The target is the tRNA-binding domain of methionine--tRNA ligase from Halalkalibacterium halodurans.

Target sequence: DFSKVELRIAEVIDAEPVKKADRLLKIQLDLGYEKRQVVSGIAKYYSPSDLIGKKVICVTNLKPVKLRGELSQGMILAGSEGDQLRLATVDGALPNGSLVK

Starting nanobody, numbered sequentially along the chain: QVQLQESGGGLVQPGGSLRLSCAASGFTFILYFMYWVRQAPEKGLEWVSTILPFENLTYYKDSVKGRFTVSRDNAKNTLYLQMNSLKPEDAAQYYCAKLDKYGDIDSVDNLSRGQGTQVTVSS

The two are predicted to dock like this:
Amino acid sequence: DFSKVELRIAEVIDAEPVKKADRLLKIQLDLGYEKRQVVSGIAKYYSPSDLIGKKVICVTNLKPVKLRGELSQGMILAGSEGDQLRLATVDGALPNGSLVK
Amino acid sequence: QVQLQESGGGLVQPGGSLRLSCAASGFTFILYFMYWVRQAPEKGLEWVSTILPFENLTYYKDSVKGRFTVSRDNAKNTLYLQMNSLKPEDAAQYYCAKLDKYGDIDSVDNLSRGQGTQVTVSS
Repeated sequence: DFSKVELRIAEVIDAEPVKKADRLLKIQLDLGYEKRQVVSGIAKYYSPSDLIGKKVICVTNLKPVKLRGELSQGMILAGSEGDQLRLATVDGALPNGSLVK
Repeated sequence: QVQLQESGGGLVQPGGSLRLSCAASGFTFILYFMYWVRQAPEKGLEWVSTILPFENLTYYKDSVKGRFTVSRDNAKNTLYLQMNSLKPEDAAQYYCAKLDKYGDIDSVDNLSRGQGTQVTVSS
């Protein structure tokens, strides 16, 4: 049920490639009330420098998992069509940690 | 109560195809990483595939890449495994599983499994 999914605005404060995993980035997110690492398969579409400062939408209530040895404590949303992928964001300024409904 | 109920197994010739289904209930399916694992008499429990909740990101054991496709229907709380080009070494009891707590994307640790469905590949 969608109502049980917690979505919040986060800001990318750092991103690095995941070693030996050419499609993965490890991304440090600022949620206002805490910072988290997420691992996302967007390296084909975004370089680390493209991401710093971006606002993204994070699923914040997932169980943690390791992807290729890196801890991931969430998921960032994206839209995709064919070979195109673009991160979902908000169209204006909102504080980090703001709830998305 | 968490329930995972696998179906779709059977007997198939080498090169054939099967589609496994797993009906899930008792938890908020969309929030969970979902797994396929299998067990053959010679190998013990073996990771096959994982699918993430919201990303179109899937992971496969190397020996099944290109032949197997995991998918999920979050509206129906159902996980699928399309198995093509089946080989005798794919014969096993196949289990649907969910990650219960911290674990690796490609491991069998910390999973809750169903009862499984048998896949037999013979000429």

All structures and outcomes described here are computed predictions, not laboratory measurements.

## Variant 1: positions 28 and 101

The starting nanobody is the first reference, and for Thr28 to Asn with Lys101 to Leu the verdict is a predicted loss of binding. In the reference, Thr28 of CDR1 rests against target Lys4, while Lys101 of CDR3 only grazes target Pro64. The variant cannot be placed reliably on the target, so its contacts offer no explanation.

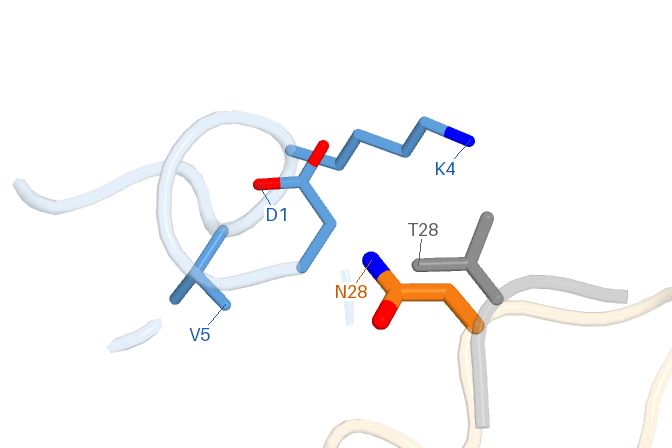
Thr28 to Asn near target Asp1, Lys4 and Val5, with the old side chain gray, the new one orange and target residues blue. Dashes in these pictures mark polar contacts in a single prediction; the description keeps to bonds found in a majority of the models.

## Variant 2: positions 31 and 52

After Leu31 to Asp and Leu52 to Tyr, the predicted affinity is much lower. Leu31 originally lies against target Val5, Asn61 and Leu62, and Leu52 of CDR2 against target Met75. No dependable bound structure emerges, but a charge or a bulky phenol could each disturb this largely hydrophobic patch.

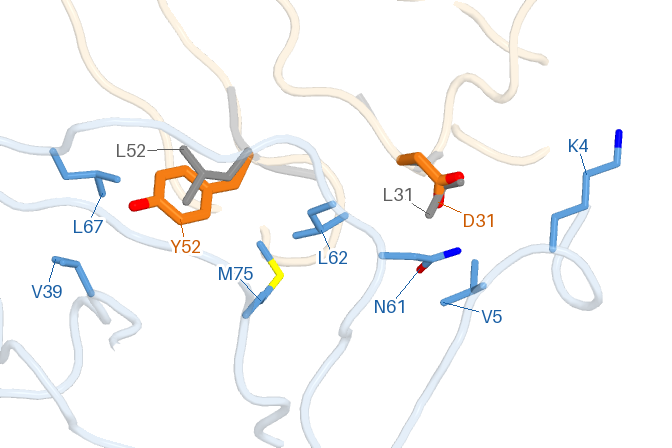
Leu31 to Asp and Leu52 to Tyr, overlaid on the reference pose near target Val5, Asn61, Leu62 and Met75.

## Variant 3: positions 28 and 105

According to the structural model, Thr28 to Gln with Ile105 to Pro greatly decreases binding. In the reference, Thr28 meets target Lys4, while Ile105 touches target Leu67 and shares a backbone hydrogen bond with target Lys66. The variant's placement is uncertain. Proline lacks an amide hydrogen and restricts the backbone, so it may break this pairing, although Gln28 could also contribute.

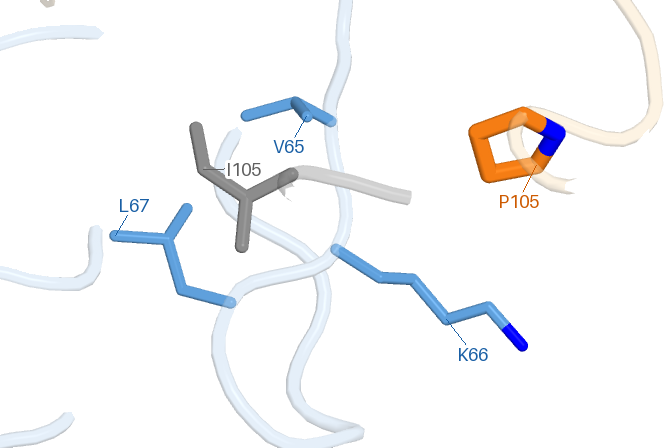
Ile105 to Pro, overlaid on the reference pose beside target Val65, Lys66 and Leu67.

## Variant 4: positions 30 and 55

In the mutant carrying Ile30 to Leu and Glu55 to Ile, predicted binding is preserved. Ile30 only brushes target Val5, whereas Leu30 settles against both Val5 and Phe2. Ile55 keeps the glutamate's contact with target Met75. The added hydrophobic contact brings no evident benefit, and the reference is unchanged.

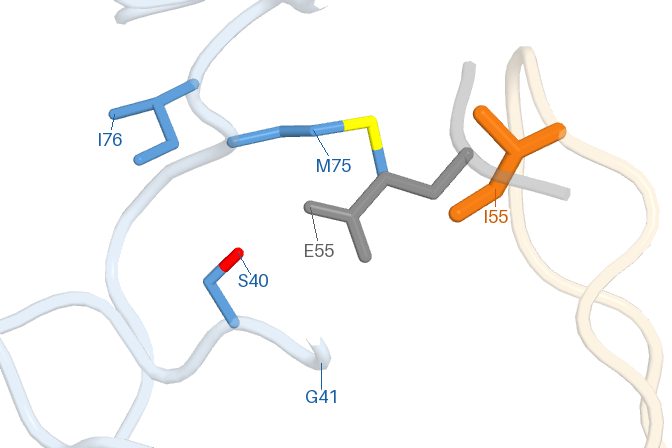
Glu55 to Ile near target Ser40, Gly41, Met75 and Ile76.

## Variant 5: positions 30 and 55

With Ile30 to Asn and Glu55 to Trp in place, predicted binding falls sharply. The original residues sit by target Val5 and Met75, respectively, and their replacements cannot be located with confidence. Tryptophan may be too large for its site, or asparagine too polar beside the valine.

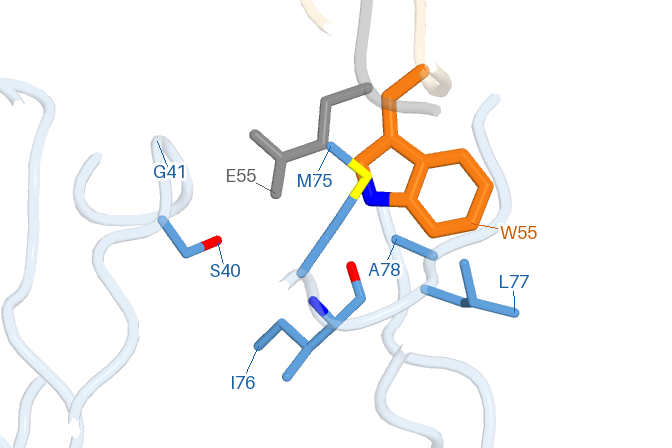
Glu55 to Trp, overlaid on the reference pose near target Ser40, Gly41 and Met75 through Ala78.

## Variant 6: positions 102 and 103

For Tyr102 to Val with Gly103 to Ala, the predicted binding outlook is positive. Tyr102 spans target Pro64, Lys66 and Leu71, whereas Val102 sits against target Pro64 and Val65. Ala103 retains the glycine's backbone hydrogen bond to target Lys66. A compact side chain may fit the nonpolar proline and valine better, though neither substitution is isolated here. Both enter the new reference.

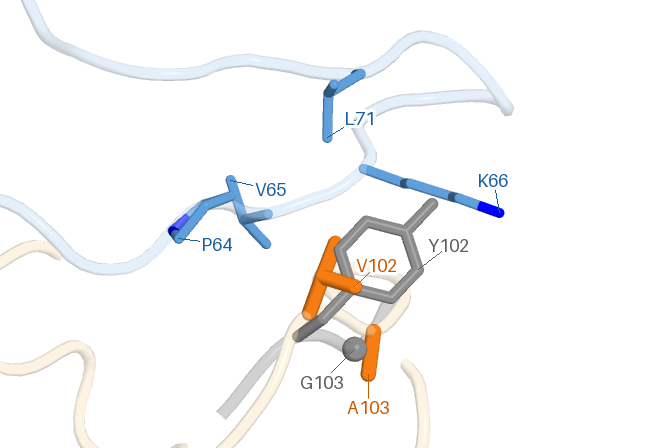
Tyr102 to Val and Gly103 to Ala beside target Pro64, Val65, Lys66 and Leu71.

## Variant 7: positions 102 and 103

For Val102 to Thr with Ala103 to Gly, the computed verdict is neutral, and the reference stands. Thr102 keeps the contact with target Pro64 but not Val65, and Gly103 still bonds to the target Lys66 backbone. This variant differs from the starting nanobody only at position 102, which suggests that a small branched residue in place of tyrosine underlies the preceding gain.

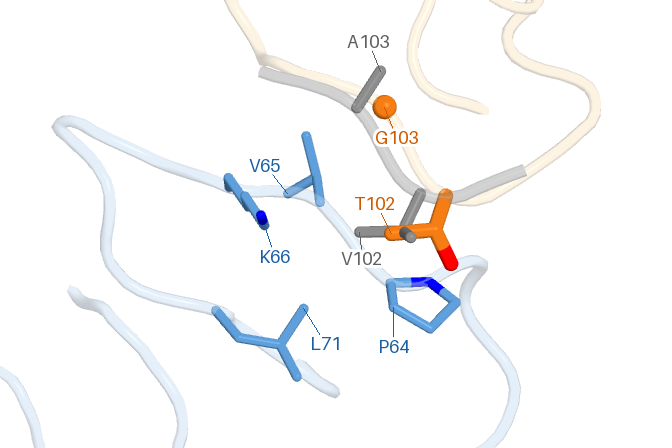
Val102 to Thr and Ala103 to Gly beside target Pro64, Val65, Lys66 and Leu71.

## Variant 8: positions 33 and 103

After Phe33 to Tyr and Ala103 to Gly, the predicted affinity is about the same. Either aromatic ring lies against target Val65, and the backbone bond from position 103 to target Lys66 persists. The added hydroxyl and missing methyl appear to matter little, and neither substitution is kept.

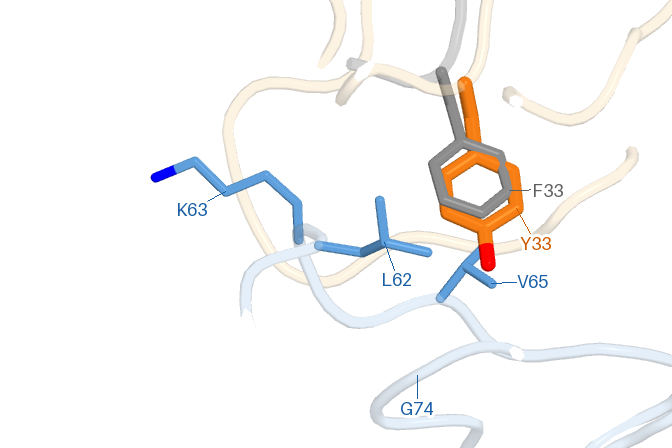
Phe33 to Tyr near target Leu62, Lys63, Val65 and Gly74.

## Variant 9: position 104

According to the structural model, Asp104 to Glu increases binding. The aspartate only skims target Val65, Lys66 and Gly69, while the glutamate lies along Lys66 and hydrogen-bonds to the Gly69 backbone. Since the charge is unchanged, the reach of one more methylene is the likely cause. Elsewhere, binder Val102 gains contact with target Lys66, and binder Tyr59 loses target Leu67. This variant becomes the reference.

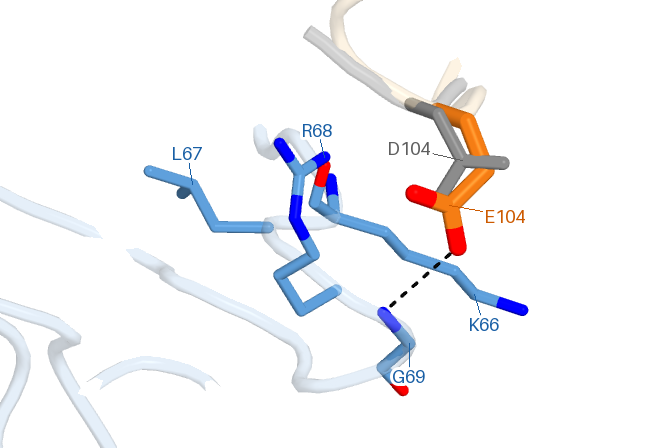
Asp104 to Glu beside target Lys66, Leu67, Arg68 and Gly69.

## Variant 10: positions 28 and 33

In the mutant carrying Thr28 to Asp and Phe33 to Tyr, predicted binding is enhanced. Thr28 touches target Asp1 and Lys4 in the reference, whereas Asp28 rests on Lys4 and forms a salt bridge with it. Tyr33 keeps the ring contact with target Val65. The new charge pair is the likelier explanation, since Tyr33 brings no evident gain in variant 8, but it is not tested alone. Both substitutions are carried forward.

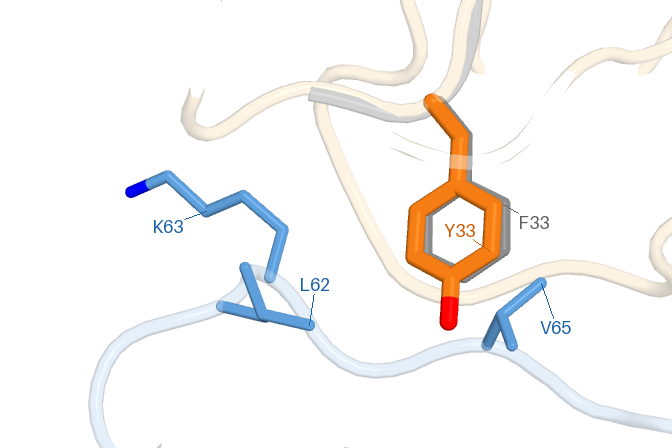
Phe33 to Tyr near target Leu62, Lys63 and Val65.

## Variant 11: position 103

With Ala103 to Val in place, predicted binding falls. The backbone bond to target Lys66 survives, and binder Leu31 gains one to target Lys63, so the contacts do not explain the loss. A β-branched residue may strain a loop conformation that accepts glycine and alanine. The reference keeps Ala103.

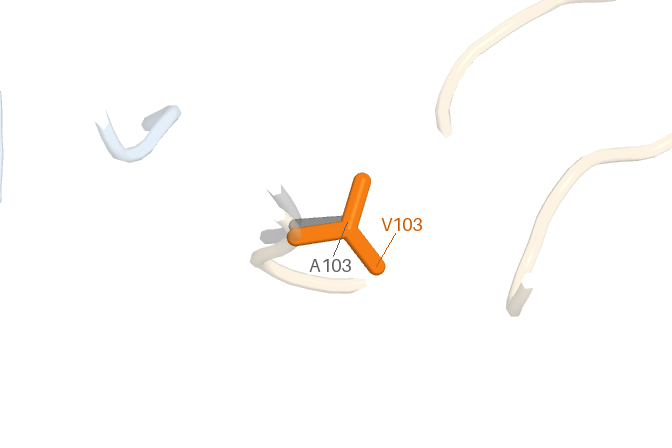
Ala103 to Val, with no target residue near enough to be drawn.

## Variant 12: position 33

For Tyr33 to Thr, the predicted binding outlook is neutral. Threonine scarcely reaches target Val65, on which the ring rests. Binder Val102 and Ile105 also lose that valine, and binder Leu52 loses target Met75. In possible compensation, binder Leu31 and Asp100 gain hydrogen bonds to target Lys63, and Val102 reaches target Leu71. The ring thus seems dispensable, though Tyr33 stays in the reference.

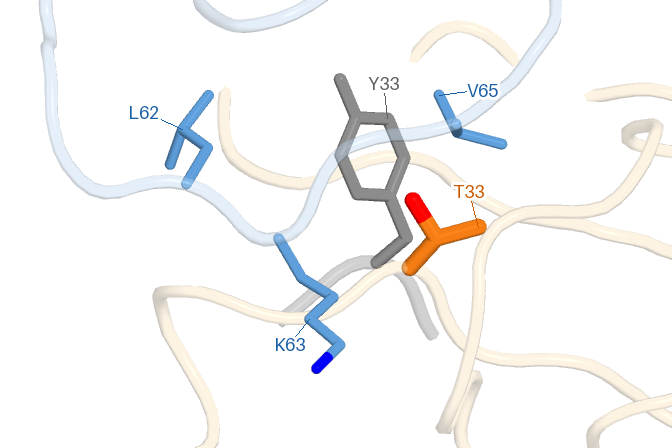
Tyr33 to Thr near target Leu62, Lys63 and Val65.

## Variant 13: positions 30 and 32

For Ile30 to Leu with Tyr32 to Trp, the verdict is a predicted loss. Position 30 still meets target Val5 and position 32 target Lys63, while binder Tyr59 regains target Leu67, so the contacts reveal no cause. Because Leu30 is tolerated in variant 4, suspicion falls on the larger indole of Trp32.

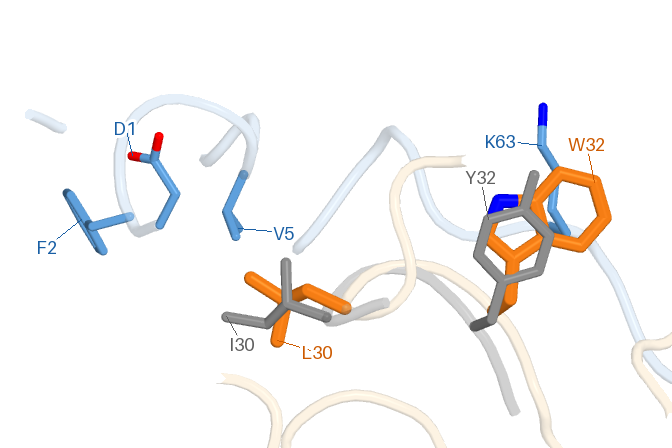
Ile30 to Leu and Tyr32 to Trp near target Asp1, Phe2, Val5 and Lys63.

## Variant 14: positions 30 and 52

After Ile30 to Arg and Leu52 to Phe, the predicted affinity is lower. Arg30 keeps the contact with target Val5, and Phe52 adds target Leu67 to Met75. Binder Leu31 and Tyr59 also gain contacts, but the salt bridge from Asp28 to target Lys4 disappears, as does the packing of Glu104 against target Arg68. A positive charge at position 30 may repel the target lysine or compete for Asp28.

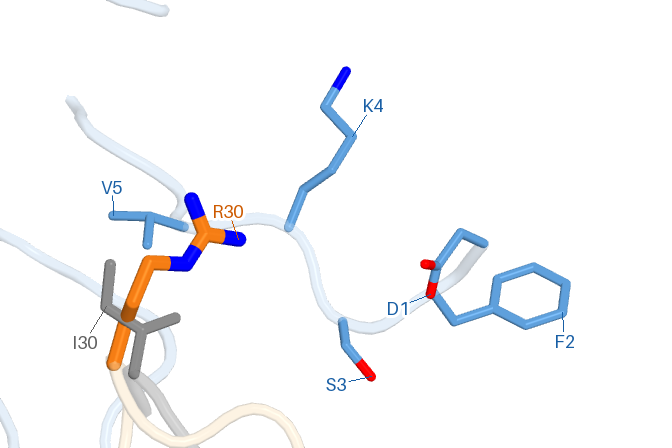
Ile30 to Arg near target Asp1 through Val5.

## Variant 15: positions 52 and 103

According to the structural model, Leu52 to Phe with Ala103 to Gly leaves binding essentially unaffected. Phe52 maintains the contact with target Met75, and Gly103 the backbone bond to target Lys66. Binder Leu31 gains target Leu62, while Val102 and Glu104 lose their packing against target Val65 and Arg68, respectively. Tolerance of Phe52 here points to Arg30 as the probable liability in variant 14. The reference is unchanged.

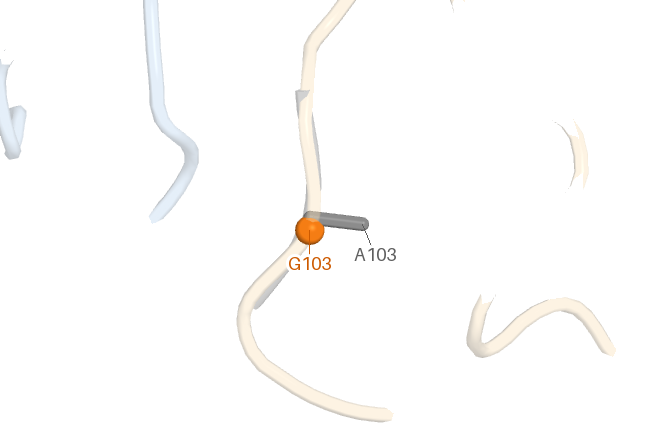
Ala103 to Gly, with no target residue close enough to appear.

## Variant 16: position 55

In the Glu55 to Gln mutant, predicted binding is preserved. Glu55 has no persistent target contact in the current reference, whereas Gln55 leans on target Met75. Neither this contact nor the negative charge seems important, in agreement with variant 4, and Glu55 is retained.

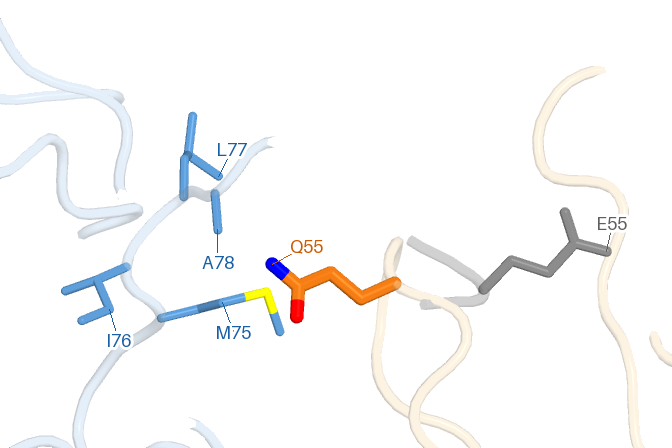
Glu55 to Gln near target Met75, Ile76, Leu77 and Ala78.

## Variant 17: positions 33 and 104

With Tyr33 to Phe and Glu104 to Asp in place, predicted binding falls. Phe33 still covers target Val65. Asp104, however, gives up the glutamate's packing against target Lys66 and Arg68 and its hydrogen bonds to the Arg68 and Gly69 backbone. Together with variant 9, this implicates the shorter side chain, and neither reversion is kept.

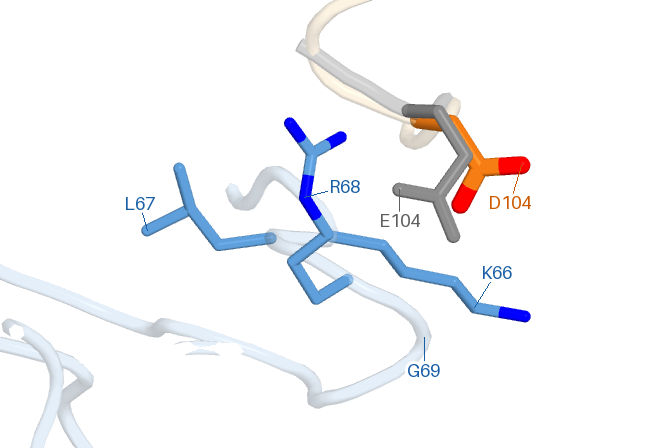
Glu104 to Asp beside target Lys66, Leu67, Arg68 and Gly69.

## What the predictions favor

The best design is variant 10, which combines Thr28 to Asp, Phe33 to Tyr, Tyr102 to Val, Gly103 to Ala and Asp104 to Glu. Its predicted binding is far better than that of the starting nanobody, although its interface is modelled with only moderate confidence.

Final sequence: QVQLQESGGGLVQPGGSLRLSCAASGFDFILYYMYWVRQAPEKGLEWVSTILPFENLTYYKDSVKGRFTVSRDNAKNTLYLQMNSLKPEDAAQYYCAKLDKVAEIDSVDNLSRGQGTQVTVSS

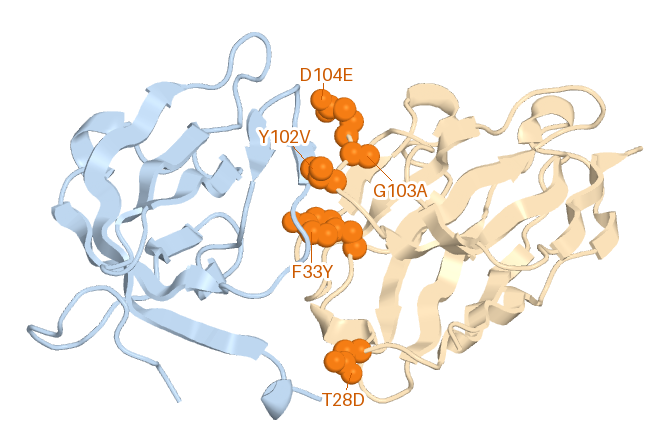
The final complex, with the target pale blue, the binder pale orange and side chains that differ from the start as orange spheres.

The predictions favor a CDR3 that follows the target from Pro64 to Gly69, with binder positions 103 and 105 hydrogen-bonded to the target Lys66 backbone. This loop is best served by valine or threonine at 102, glycine or alanine at 103, the original isoleucine at 105 and glutamate at 104, the one gain shown by a single substitution.

In CDR1, aspartate at 28 appears to complement target Lys4, and Tyr32 lies against target Lys63. Hydrophobic binder residues at 30, 31 and 52 to 54 cover target Val5, Val59, Leu62 and Met75, and binder Leu99 meets target Val65, though positions 53, 54 and 99 are never varied. There is latitude at 33, which accepts phenylalanine, tyrosine or threonine, and at 55, which accepts glutamate, glutamine or isoleucine.

The predictions disfavor valine at 103 and aspartate at 104. On the weaker evidence of paired substitutions, they also argue against proline at 105, tyrosine at 102, polar or charged residues at 30 and 31, and tryptophan at 32 or 55.